Designing a minibinder against an HNH endonuclease

How could a small helical protein cover a surface where greasy side chains lay right beside charged and polar ones? That was the problem posed by this largely helical site on an HNH endonuclease: burying hydrocarbon pays, but burying a polar group without a partner costs.

The target sequence, possibly a single domain, was: MRERYLDVAIKMSELGAPHLRATHRHSRQFLRGVTDFDNEGNYAWKRGHYASESYQFSENAHPSRNLKDYSGILHGEHVIPLKLVFERWVEMVENGETPASQRNFLDRHLIVVWITIEEQQRVDRELKLRTKMPKGWTWNDDRFARLTVANIKIQELSEH

The 64-residue starting binder was: MTMFEKLYEIIVEFIPTAFERMFQIFLGMVDALGKFLGVPKEEVEKVKKELREKFKEAEAKKAS

Folding the sequences together gives this model.
């Protein structure tokens, strides 16, 4: 599913930046498809276990990972606000970046981490990072910086 | 060919493997691009109807 949405996004970019801007609401929803659907086309958070490499848990969210329904308990947080990923991608298209470069950029930065509702409030309301990265952040910096400055630790994956 | 026609071709290419949500996003793109380019509403609606028919046919083939 992730790969299909990436394939479509890259194909749509061939129409150019003016197209992506004109369709920005829908093109941004397509980027959500990269993170949000399982192999059956359902929202991943309905089942709680559609692990893709883009889905991780904070330490505080990890105990709830096996719930069948995350509603009201966990939030699927884009590590970088989707609007910023989209805007940077449009710039790359406008600047003539290759399809492979664009695909790698989208794949690297379209990441969701499951966090608690309290953690979401720290990022969005207390730190006011709902739509922006921390001051001074650049695309070469830590893609998890919004979580890091909020003291949200990502659960280390164990082999068992 | 025009940008609108190119969008149509891309959508048609992906219809055989599209899910319902993906298809609804495609229709929204057709509306938004048509409006941006000044395509007559009648033409936009005709294209959307044609795409819906193609999507129904593709879904029927998956069920067989």
């Amino acid at each position: 599913m992730r790969e299909r949405y990436l394939d479509v996004a890259i194909k749509m970019s061939e129409l150019g930046a003016p197209h992506l801007r004109a369709t920005h609401r829908h093109s941004r929803q397509f980027l959500r498809g990269v993170t949000d659907f399982d192999n059956e086309g359902n929202y991943a958070w309905k089942r709680g276990h559609y692990a893709s490499e883009s889905y991780q848990f904070s330490e505080n969210a990890h105990p709830s990972r096996n719930l069948k329904d995350y509603s009201g308990i966990l939030h699927g947080e884009h590590v970088i606000p989707l609007k910023l990923v989209f805007e940077r991608w449009v710039e790359m298209v406008e600047n003539g970046e290759t399809p492979a470069s664009q695909r790698n950029f989208l794949d690297r930065h379209l990441i969701v981490v499951w966090i608690t509702i309290e953690e979401q409030q720290r990022v969005d309301r207390e730190l006011k990072l709902r739509t922006k990265m921390p001051k001074g952040w650049t695309w070469n910096d830590d893609r998890f910086a919004r979580l890091t400055v909020a003291n949200i630790k990502i659960q280390e994956l164990s082999e068992h | 060919m025009t940008m609108f026609e190119k969008l149509y071709e891309i959508i048609v290419e992906f219809i055989p493997t599209a899910f319902e949500r993906m298809f609804q996003i495609f229709l929204g793109m057709v509306d938004a691009l048509g409006k941006f380019l000044g395509v007559p509403k009648e033409e936009v609606e005709k294209v959307k109807k044609e795409l819906r028919e193609k999507f129904k046919e593709a879904e029927a083939k998956k069920a067989s």

Every structure and every effect on binding came from a computer model's assessment of the interface, and none was measured. Each variant was made from, and compared with, the best design so far, called the template.

1. We began with F26K, in the binder's second helix, where the phenylalanine lay against target V8, M12 and F30. Predicted binding was far weaker. The model could not place the variant with confidence, probably because a charge did not suit that hydrophobic patch.

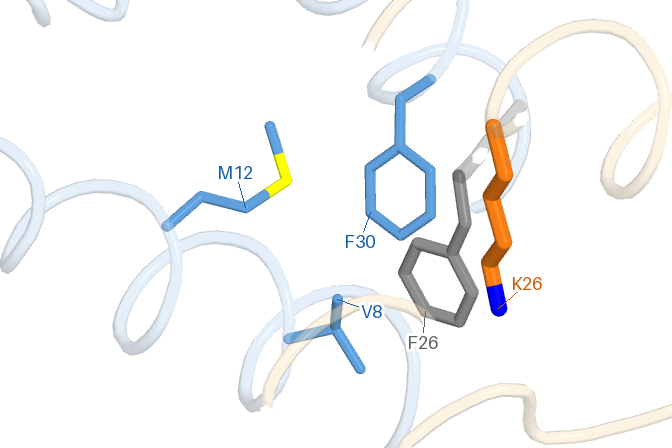
F26K with target V8, M12 and F30; in close-ups, the old side chain is gray, the new one orange and the target's residues blue. These views use one predicted model apiece and draw its polar contacts as dashes; the text follows the consensus of the predictions, so the two can differ.

2. F19N changed a binder loop residue that touched target M1 and G41. This was expected to enhance affinity, and it became the template. The asparagine kept M1 and hydrogen-bonded to target Y5. Nearby, the binder's M22 gained a backbone hydrogen bond to Y5, and its R21 moved from target Y43 to D36. A small polar residue may have let the loop settle better.

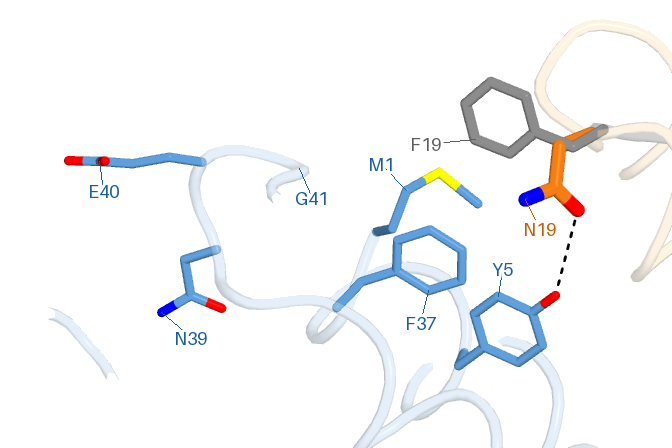
F19N with target M1, Y5, F37 and G41.

3. F36Y added a hydroxyl to a second-helix ring resting on target A22. The edit was predicted to be tolerated, with no gain, so the template stayed. Tyrosine kept the same contact, suggesting room for a polar tip.

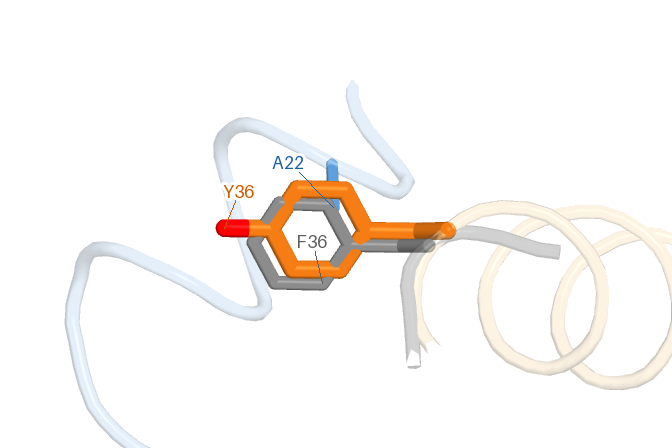
F36Y with target A22.

4. R21E reversed the charge of a second-helix residue that formed a salt bridge with target D36. Predicted binding was about the same. The glutamate lost that bridge and lay against target F37, so the ion pair seemed dispensable.

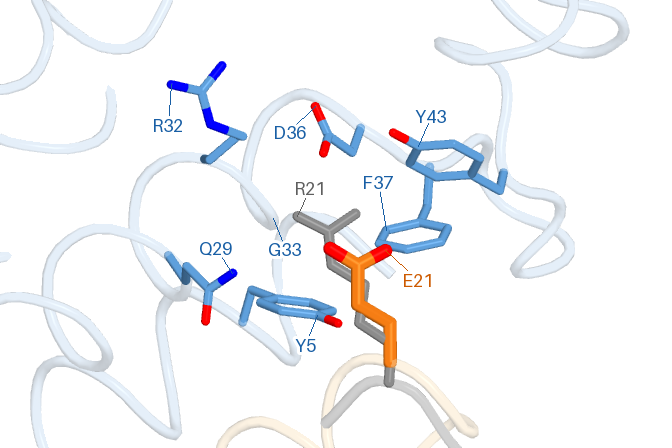
R21E with target R32, D36 and F37.

5. In the first helix, I10L replaced an isoleucine nestled against target K11, M12 and L15. The variant came out far behind in the prediction. Leucine touched the same residues, but the binder's K6 lost target L15 and its L7 lost target M12. Moving the side-chain branch outward may have disturbed the helix's fit.

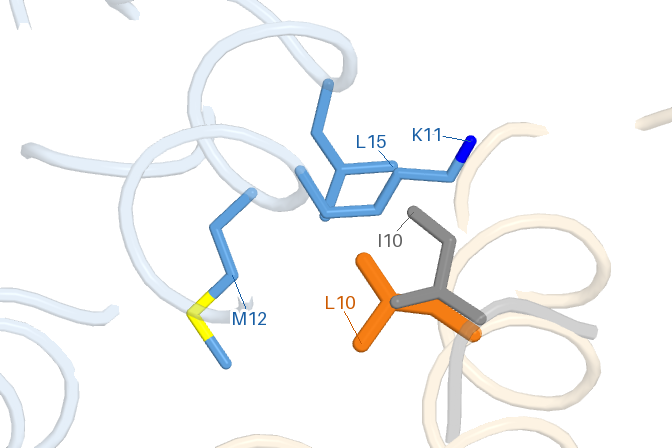
I10L with target K11, M12 and L15.

6. N19L+F36P replaced the asparagine that touched target M1 and Y5, and the ring on target A22. The pair was expected to hurt. Leucine touched target M1 and F37, but the hydrogen bonds to Y5 disappeared, while proline made no lasting contact and may have strained its helix. Either edit could have been responsible.

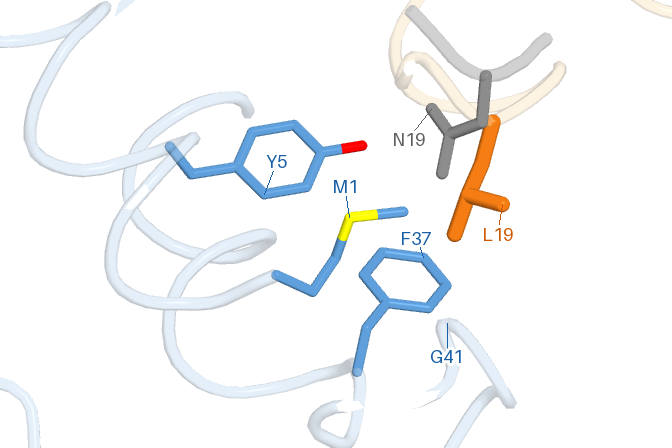
N19L with target M1, Y5, F37 and G41.

7. F14H altered a first-helix ring that lay against target D7, V8 and K11. The variant came out level in the prediction. Histidine gave up D7 but held V8 and K11, suggesting that a smaller, more polar ring could serve.

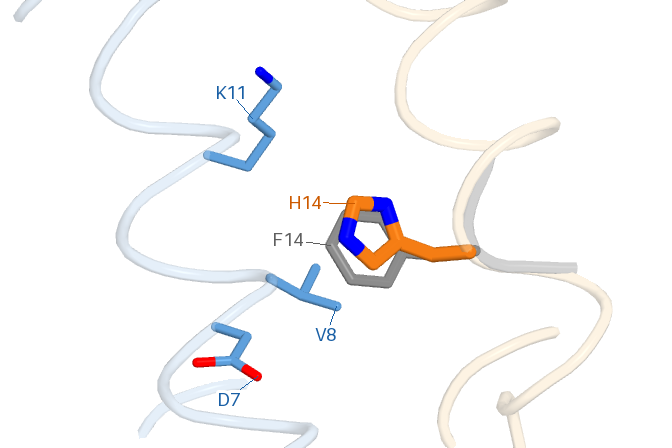
F14H with target D7, V8 and K11.

8. F14R put arginine in place of that same phenylalanine, beside target D7, V8 and K11. This was expected to reduce affinity sharply. No reliable binding arrangement emerged. Unlike a mostly neutral ring, a long cation may have covered V8 poorly and been repelled by target R4 and K11.

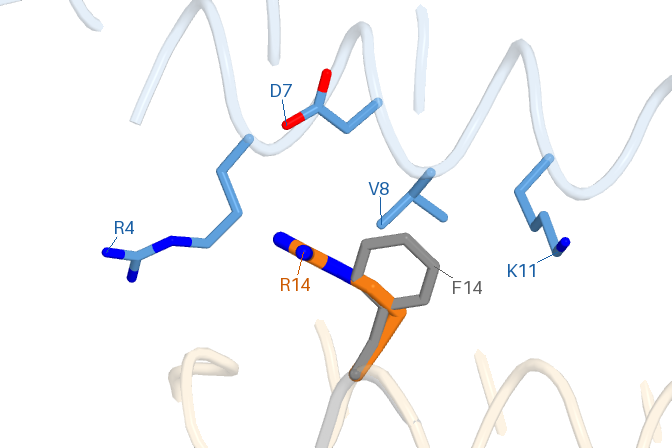
F14R laid onto the template's pose, with target R4, D7, V8 and K11.

9. T17N+N19P changed the binder's loop, where T17 touched target R4 and hydrogen-bonded to it through the backbone, and N19 engaged target M1 and Y5. Predicted binding was weaker. The new asparagine only grazed M1 and R4, and proline touched target M1 and F37 without bonding to Y5. R4 found other backbone partners, so the loop had probably shifted, though neither edit could be singled out.

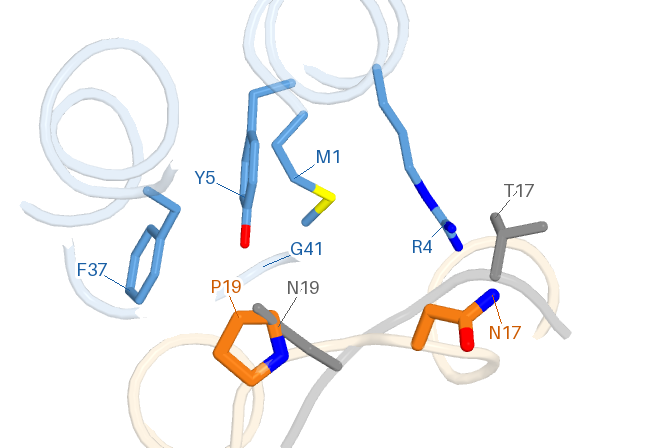
T17N+N19P with target M1, R4, Y5 and F37.

10. E13R+F26N replaced a first-helix glutamate that just brushed target K11, and the ring on target V8, M12 and F30. The combination was predicted to be severely damaging. The model found no convincing complex. A polar residue on that hydrophobic patch was a plausible cause, as with F26K, but the arginine could have contributed.

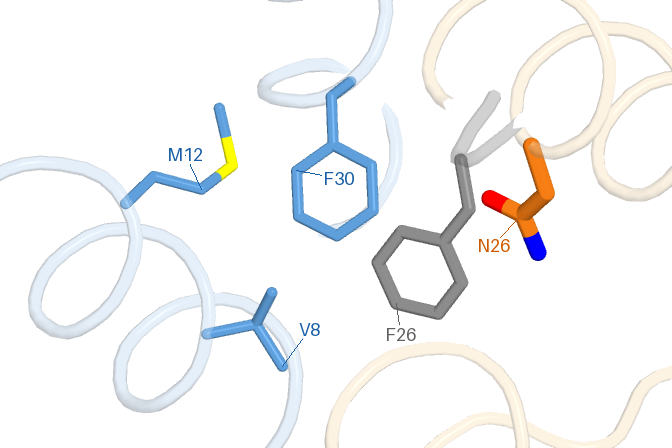
F26N with target V8, M12 and F30.

11. I10N returned to the isoleucine against target K11, M12 and L15. It was expected to hurt badly. Asparagine lost L15, and farther away the binder's N19 let go of target M1 and Y5. Together with I10L, this suggested that both shape and hydrophobicity mattered here.

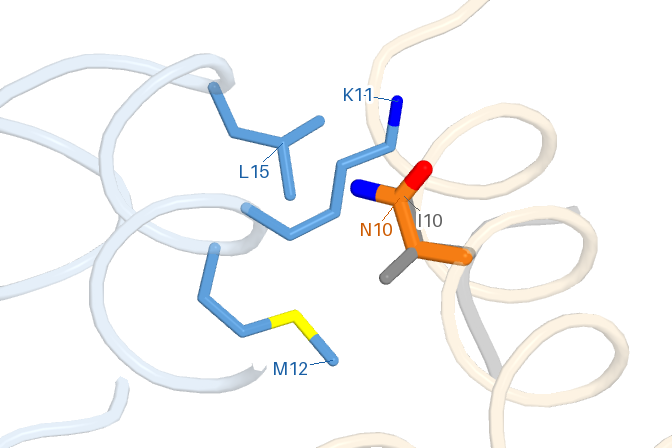
I10N with target K11, M12 and L15.

12. L37E+E50D changed residues in the second and third helices, neither of which touched the target consistently. The variant came out ahead in the prediction and became the template. E37 hydrogen-bonded to target H19, while D50 still made no steady contact. The binder's K6 also gained a salt bridge with target E14, and its M3 reached target L15. These contacts may have helped, but the credit could not be divided between the edits.

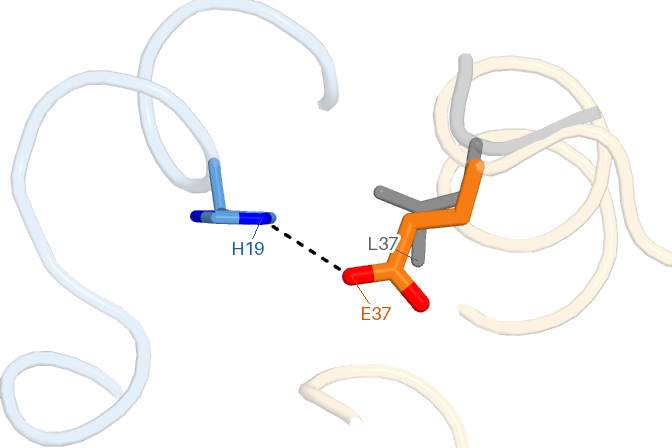
L37E with target H19.

13. L33T shortened a second-helix residue lying against target H19 and T23. The edit was predicted to be tolerated, without improving on the template. Threonine lost T23 and hydrogen-bonded to H19, while the binder's E37 lost its own bond to that histidine, perhaps an even trade.

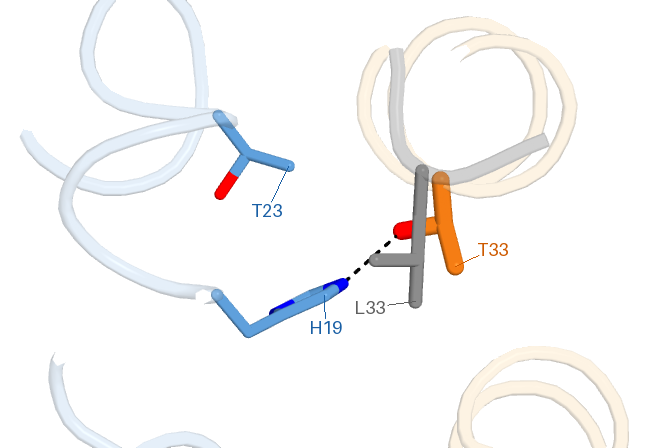
L33T with target H19 and T23.

14. F36L removed the ring that now touched both H19 and A22 of the target. Predicted binding was essentially unchanged. Leucine retained both contacts, so aromaticity seemed unnecessary.

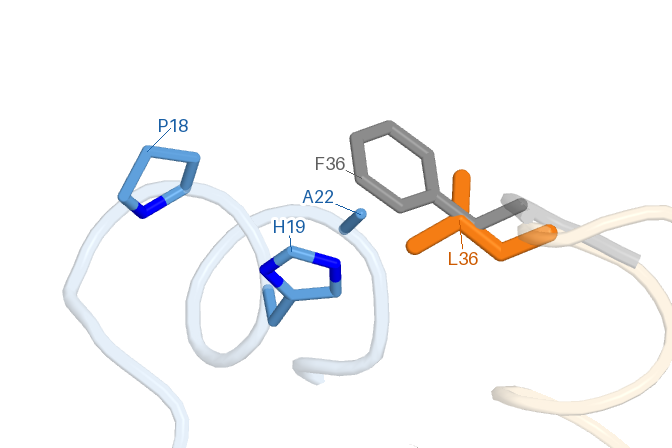
F36L with target P18, H19 and A22.

15. R21Q+L33M replaced the arginine that paired with target D36, touched F37 and sat near the like charge of R32, along with the leucine on target H19 and T23. Together they were expected neither to help nor to hurt. Glutamine hydrogen-bonded to D36 and kept F37, and methionine preserved the leucine's contacts. Relief from repulsion may have offset the lost salt bridge.

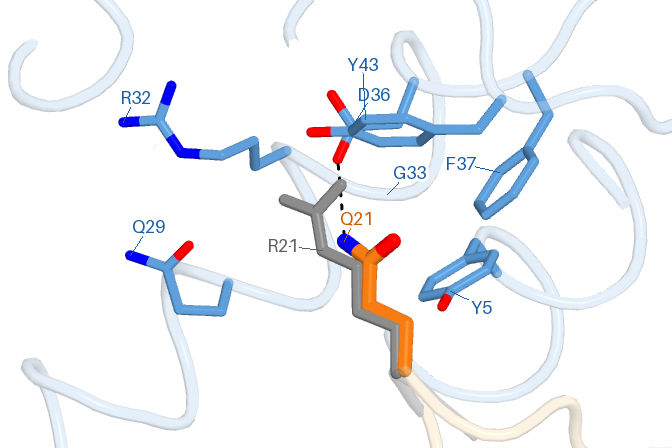
R21Q with target R32, D36 and F37.

16. E37A removed the binder side chain that hydrogen-bonded to target H19. The variant came out even in the prediction, and the template stayed. Alanine made no persistent contact, so that bond alone was unlikely to explain the earlier gain. Removing leucine, or introducing D50, might have mattered instead.

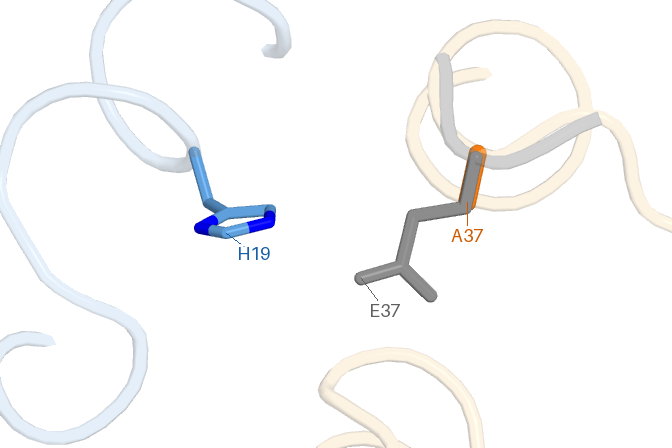
E37A with target H19.

17. I10V trimmed the isoleucine against target K11, M12 and L15. It was predicted to be tolerated, with no advantage. Valine lost L15 but kept the others. Like isoleucine, and unlike leucine or asparagine, it branches at the beta carbon, which may be the shape this spot required.

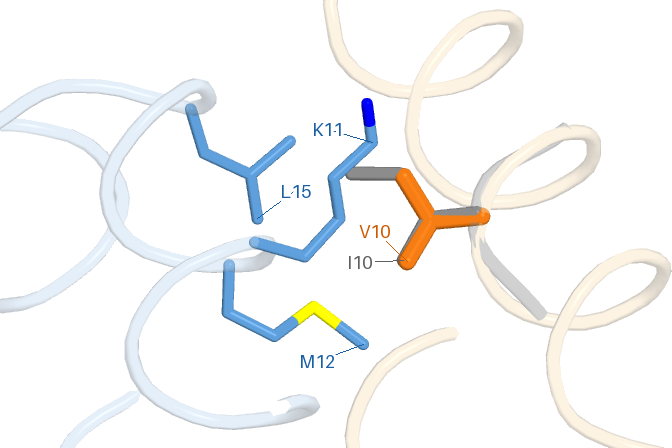
I10V with target K11, M12 and L15.

The best design overall carried F19N+L37E+E50D. It came out far ahead of the start in the prediction, with a confidently modelled interface. Its sequence was: MTMFEKLYEIIVEFIPTANERMFQIFLGMVDALGKFEGVPKEEVEKVKKDLREKFKEAEAKKAS

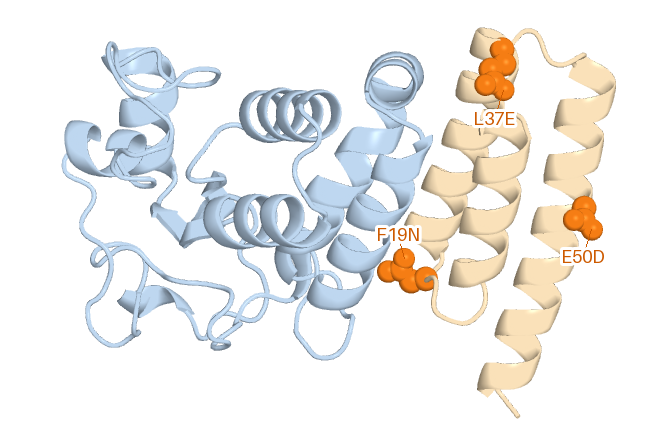
The whole final complex, with the target pale blue, the binder pale orange and the side chains that differ from the start as orange spheres.

So what did this target want? The predictions favored hydrophobic cover over its V8, M12, L15 and F30. On the binder, that meant keeping phenylalanine at 26, a beta-branched hydrophobe at 10 and a ring, phenylalanine or histidine, at 14. Binder M3, L7, M22, I25 and M29 extended this surface, although they were never varied.

At binder position 19, the predictions favored asparagine over phenylalanine, even though its hydrogen bond to target Y5 was not evident in the final model. They also favored E37 with D50, but alanine served equally at 37. Binder positions 21, 33 and 36 were forgiving, accepting several side chains.

The predictions argued against lysine at binder position 26, arginine at 14, and leucine or asparagine at 10. Asparagine at 26, leucine or proline at 19, and proline at 36 were also suspect, though each appeared only alongside another edit.